# Mutating a minibinder against a RelE/ParE family toxin

A histidine, placed where a strand gives way to a helix, marks the binding site on this target, a RelE/ParE family toxin from a type II toxin-antitoxin system. The starting design, a helical minibinder of 74 residues, meets the site mainly through its first and third helices and a loop.

Target sequence: MSLPVRLSHFALADLSALYAFRDNLHPHGTHLRRLQLDLAIERLIRQIQEFPLAYPPWRANVRRIIHPRFFLAIFYTVPQDHIVVLGITDQRQDPRRLRFTAR

Starting binder: MSKKEKKKLKAKLAKEFTDEMNKELAKITGGEGEFDKEEFKKALKKLEKKFKGNPDFSEFIEEYKILYKKFFKN

Co-folded model of the target and the binder:
Amino acid sequence: MSLPVRLSHFALADLSALYAFRDNLHPHGTHLRRLQLDLAIERLIRQIQEFPLAYPPWRANVRRIIHPRFFLAIFYTVPQDHIVVLGITDQRQDPRRLRFTAR
Amino acid sequence: MSKKEKKKLKAKLAKEFTDEMNKELAKITGGEGEFDKEEFKKALKKLEKKFKGNPDFSEFIEEYKILYKKFFKN
């Protein structure tokens, strides 16, 4: 049984920037196609849904999953019976610049 | 228009579309900071009507239908 997913407004805004500058996510500095990013995000979301508590705590109740190949990270929480995606970012981003941590 | 300028314009339009989605989602959720599949679908339907026939945003409508499947279906 997989938990339902909710998105934060911050995560939706992150997606806009992420797709616009997606080439930066590729570890070899090569072009990252839209479909590659689509599949990368889907893979991480499905892993979170299948194993919500398997990935390391990042801060307090926030957990972080990292893509095995791209510099892609998803930040999320698991309140009660669902998943809240807080951020979708380059894993190297300064934590203070994460949208969900500001204000 | 150069390739660089086209990429910048697309990024600007993508941000504008996302801002419109978040505005609509804020109305639907009553200002809550998060949304589910039904709220996302409702917001997207409203934007699809709002931007019907607008070539700047037709691509983003289809992209967000794909995002719906990735985040909420399965």

All structures and changes in binding described here come from computation, not measurement. Each round mutates the current lead, meaning the best binder so far.

## Round 1: N22->L

Binder N22, in helix 1, hydrogen-bonds to target H9 and rests against H9 and L12. The N22->L variant is predicted to associate more readily than the starting design and becomes the current lead. Leucine gives up the hydrogen bonds but keeps both neighbours and adds target A13, suggesting that this patch prefers nonpolar cover.

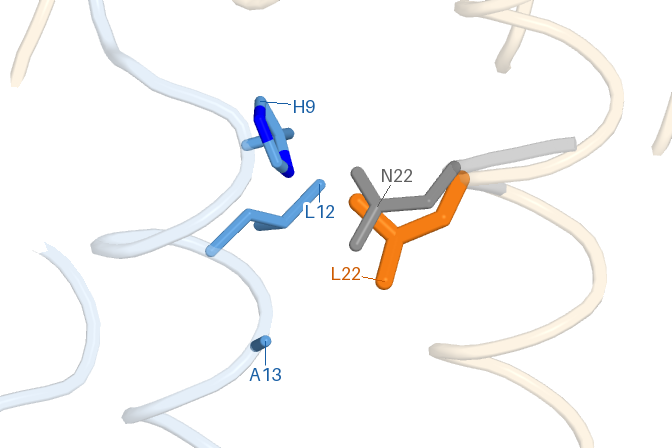
N22->L beside target H9, L12 and A13, with the old side chain gray, the new one orange and target residues blue. These views use one predicted model apiece and draw its polar contacts as dashes; a bond that most other predictions lack is treated as absent in the text.

## Round 2: K70->I

Binder K70, in helix 3, lies against target D38, I41 and E42, forming a salt bridge with D38. K70->I probably leaves the binder holding more tightly, according to the model, and is carried forward. Isoleucine touches the same residues, and its backbone hydrogen-bonds to target R46. A branched hydrocarbon beside I41 may be worth more than the lost charge pair.

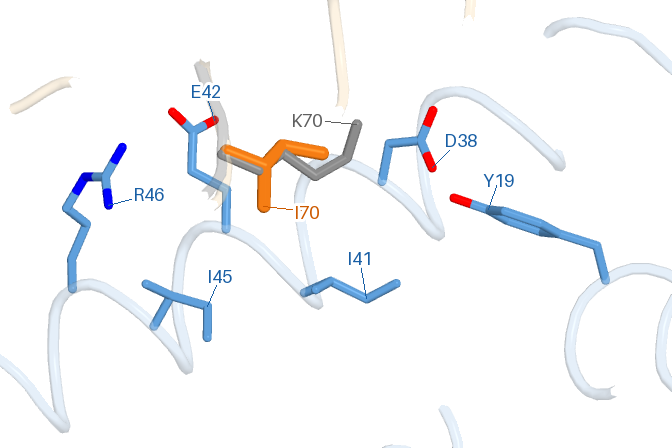
K70->I with target D38, I41, E42 and R46.

## Round 3: G33->D

G33, in the binder's loop, forms a backbone-to-backbone hydrogen bond with target H9. Predicted affinity after G33->D stands about level with that of the current lead, which is retained. Aspartate loses another hydrogen bond to H9 but preserves the backbone pairing, which apparently does not require glycine.

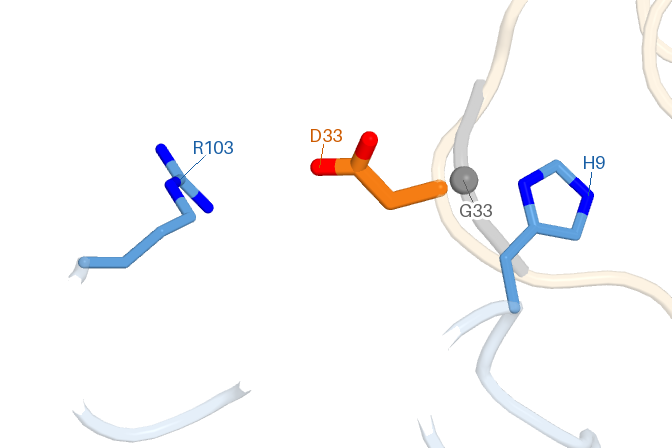
G33->D with target H9 and R103.

## Round 4: F71->W

Binder F71, in helix 3, occupies a hydrophobic pocket formed by target L7, L15, I41, I45 and I88. For the F71->W variant, we expect weaker binding than the current lead's, so phenylalanine stays. Tryptophan keeps these contacts and also reaches target V85. The contacts alone do not explain the decline, though the larger ring may fit less comfortably.

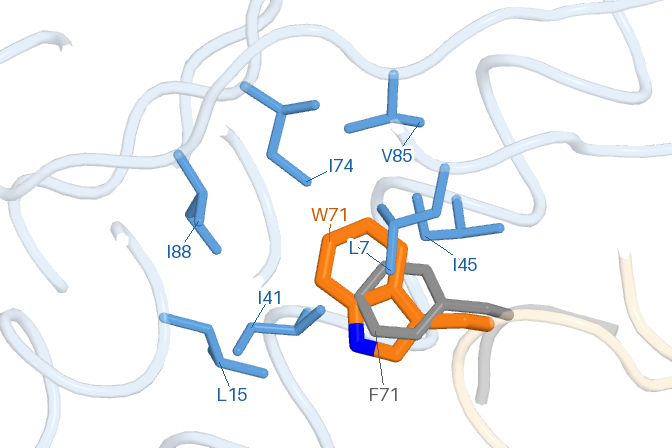
F71->W among target L7, L15, I41, I45, V85 and I88.

## Round 5: I66->T

Binder I66, in helix 3, only grazes target D38. The I66->T variant is modelled to associate about as readily as the current lead and is not kept. Threonine is similarly peripheral, which may explain the indifference.

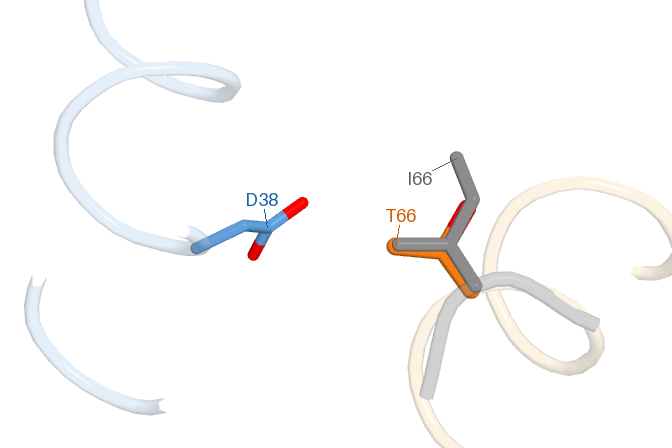
I66->T near target D38.

## Round 6: L9->K

Binder L9, in helix 1, has no lasting contact with the target. L9->K is predicted to leave binding about as tight as before, and the current lead stands. Lysine also stays clear of the target, so its charge presumably finds no partner there.

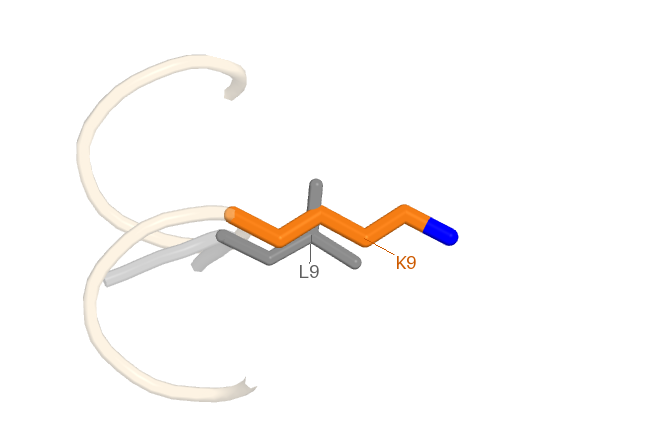
L9->K, with no target residue near enough to be drawn.

## Round 7: K10->F + A14->M + E34->V

In binder helix 1, K10 makes no sustained contact and A14 just brushes target S16. In the loop, E34 forms a salt bridge with target R6 and touches V84. Computed affinity after these mutations stands above that of the current lead, and all three are carried forward.

F10 now lies against target Y19, A20 and R34, M14 against L15, S16 and Y19, and V34 against R6 and S8. Broader nonpolar coverage around target Y19 is a plausible cause, but no single mutation can be credited.

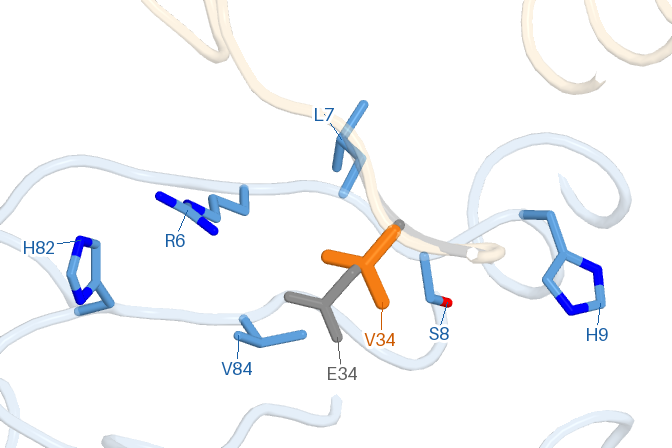
E34->V with target R6, S8 and V84.

## Round 8: E63->A + F71->Y + F72->L

In binder helix 3, E63 hydrogen-bonds to target Y19 and pairs with R34, F71 fills the hydrophobic pocket, and F72 touches target V5. For this variant, we expect far weaker binding than the current lead's, and it is discarded.

A63 makes only a backbone hydrogen bond to target R34, and L72 touches target L7 instead of V5. Y71 hydrogen-bonds to target Y19 and retains only I41 from the pocket. Its hydroxyl may draw the ring away from nonpolar surroundings, although the three effects cannot be separated.

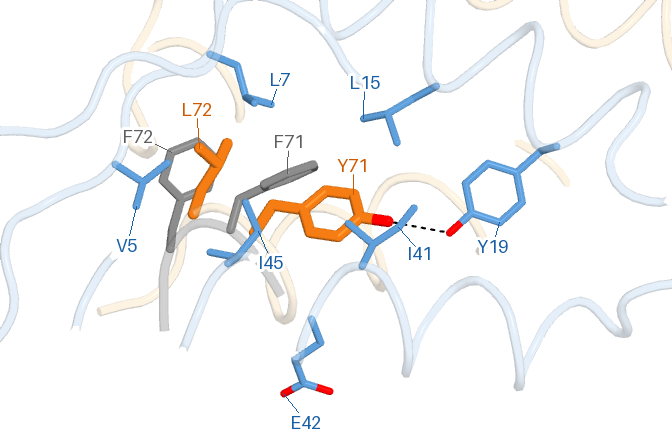
F71->Y + F72->L with target V5, L7, Y19 and I41.

## Round 9: M14->Y + G33->H + F35->Q

Binder M14 covers target L15, S16 and Y19. In the loop, G33 and F35 pair with the backbone of target H9 and L7, respectively, and F35 also nestles against L7, S8, H9 and L12. The variant is predicted to associate far less readily than the current lead and is dropped.

The binder adopts a different pose, in which Y14 and Q35 have no persistent partners and H33 touches target R99. Losing the F35 ring may unseat the loop, but either accompanying mutation could contribute.

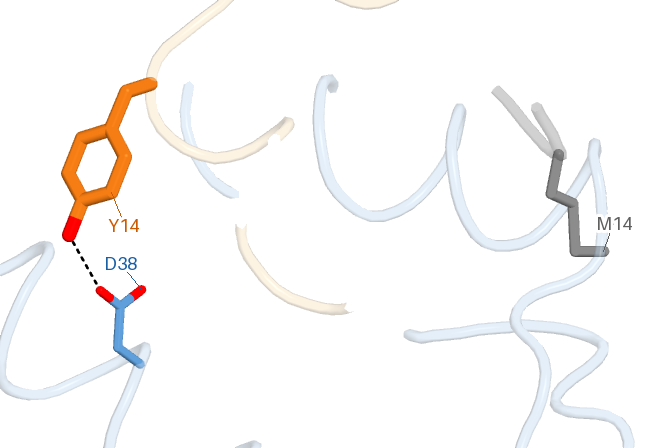
M14->Y with target D38, the old binder superimposed on the new pose.

## Round 10: E63->L

Binder E63 makes polar bonds to target Y19 and R34 but also sits near the like-charged D38. In the model, E63->L leaves binding about as tight, so the current lead is unchanged. Leucine still rests on Y19 and R34. Relief of repulsion from D38 may offset the lost hydrogen bond and salt bridge.

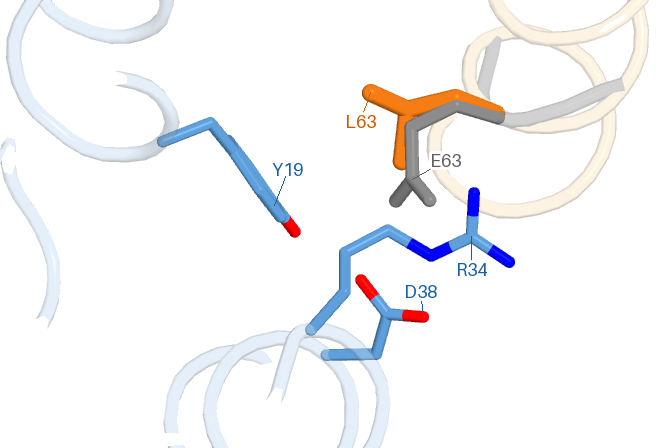
E63->L with target Y19, R34 and D38.

## Round 11: I70->R

Binder I70 contacts target D38, I41 and E42. Predicted affinity after I70->R stands far below that of the current lead, so isoleucine remains. Arginine gains a salt bridge with E42 but loses I41, while binder E63 loses its hydrogen bond to target Y19. Together with round 2, this suggests that nonpolar packing suits the position better than positive charge, despite the acidic neighbours.

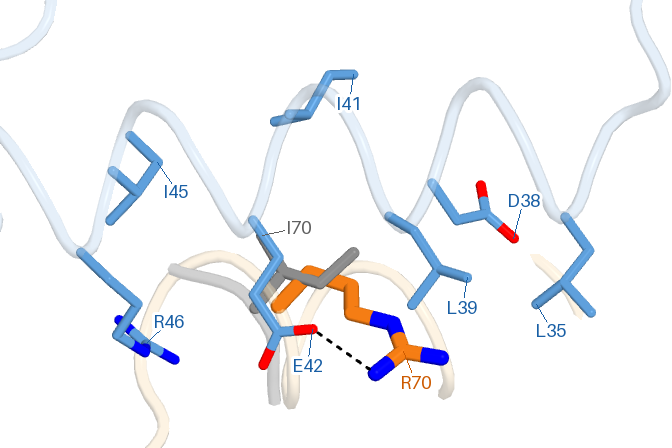
I70->R with target D38, I41, E42 and R46.

## Round 12: I66->T

Binder I66 now rests against target D38, in a lead that includes the round 7 mutations. For I66->T in this setting, we expect binding on par with the current lead's, and the mutation is not adopted. Threonine maintains the contact, which seems to depend little on polarity.

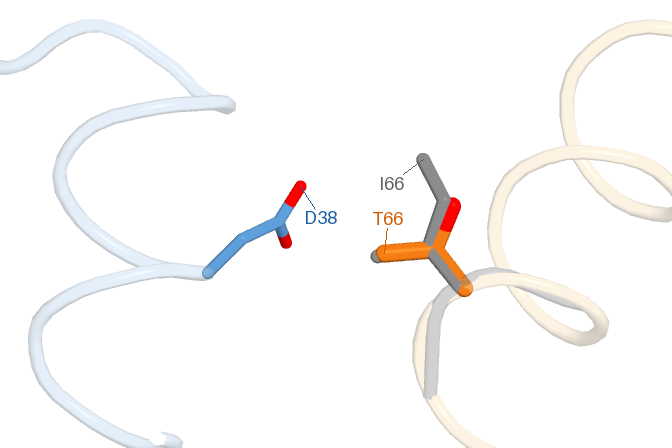
I66->T beside target D38.

## Round 13: F10->M + L22->I + F71->Y

Binder F10 touches target Y19, A20 and R34, binder L22 covers target H9, L12 and A13, and F71 sits in the pocket. The variant is computed to associate far less readily than the current lead and is set aside.

M10 disengages from the target, I22 keeps only H9, and Y71 remains in the pocket but trades target I88 for L15. Thinner packing along helix 1 and the cost of burying a hydroxyl could both contribute.

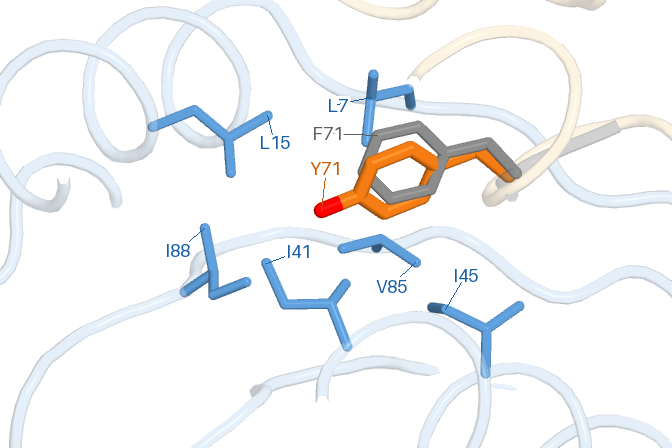
F71->Y among target L7, L15, I41, I45 and I88.

## Round 14: E59->D

Binder E59, in helix 3, forms a salt bridge with target R34. E59->D is predicted to leave the binder holding less tightly, so glutamate is kept. Aspartate carries the same charge but scarcely reaches R34, probably because it is one methylene shorter.

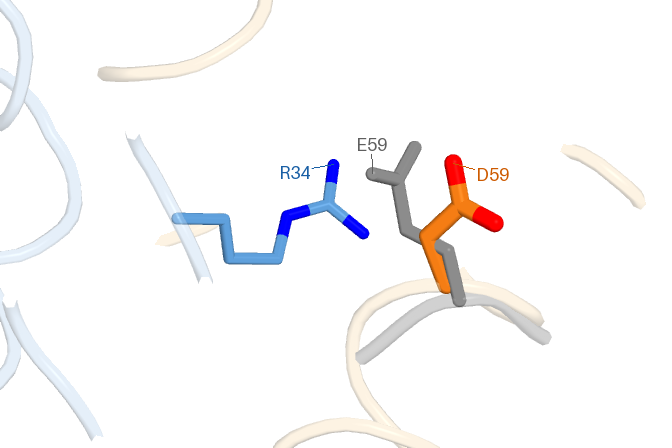
E59->D near target R34.

## Round 15: M14->F

Binder M14 lies across target L15, S16 and Y19. Modelled affinity after M14->F stands roughly level with that of the current lead, which is retained. Phenylalanine covers the same residues, suggesting that this surface accepts either a flexible or an aromatic hydrophobic group.

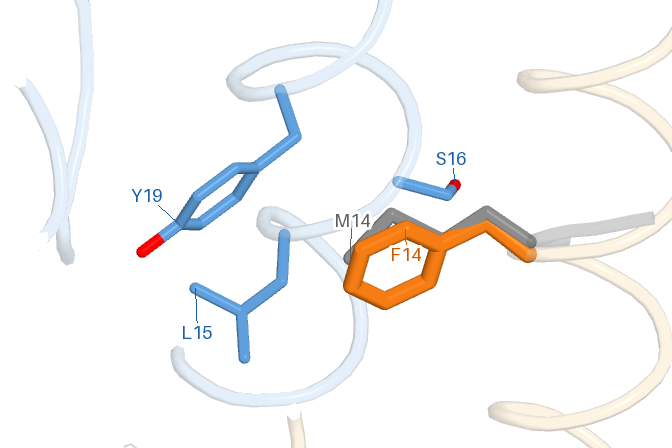
M14->F with target L15, S16 and Y19.

## Round 16: F35->R

Binder F35 pairs with the backbone of target L7 and presses against L7, S8, H9 and L12. For the F35->R variant, we expect weaker binding than the current lead's, and it is not carried forward. Arginine preserves the backbone hydrogen bond but loses the packing, implying that the ring itself contributes.

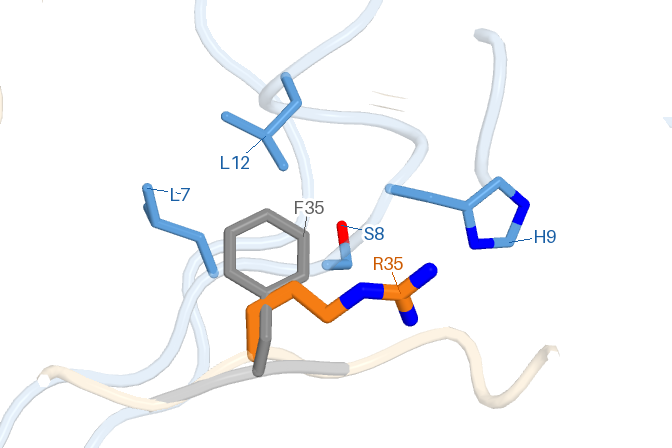
F35->R with target L7, S8, H9 and L12.

## What the target wants from a binder

The best design is the lead from round 7, carrying K10->F + A14->M + N22->L + E34->V + K70->I. It is predicted to bind far better than the starting design, with a confidently modelled interface.

Final binder: MSKKEKKKLFAKLMKEFTDEMLKELAKITGGEGVFDKEEFKKALKKLEKKFKGNPDFSEFIEEYKILYKIFFKN

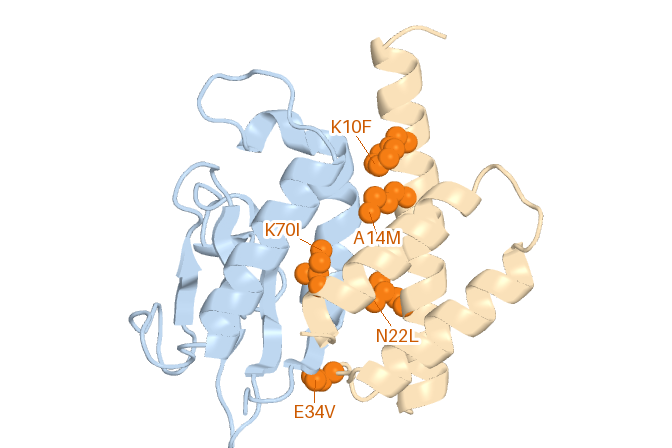
The final complex, with the target pale blue, the binder pale orange and side chains that differ from the start as orange spheres.

The predictions favor well-fitted nonpolar side chains on the binder: phenylalanine at 71 in the pocket around target I41, I45 and I88, phenylalanine at 35 against target L7 and L12, leucine at 22 over target H9 and L12, and isoleucine at 70 beside target I41. Binder F10, M14 and V34 are favored as a group, with phenylalanine serving about equally at 14.

Polar support comes from the loop's backbone pairing with target L7 and H9, and from a glutamate at binder position 59 that is long enough to reach target R34. Binder positions 9, 33, 63 and 66 tolerate the single mutations tried.

The predictions disfavor positive charge at 70, arginine at 35, tryptophan at 71 and aspartate at 59. Tyrosine at 71 also warrants caution, although it appears only alongside other mutations.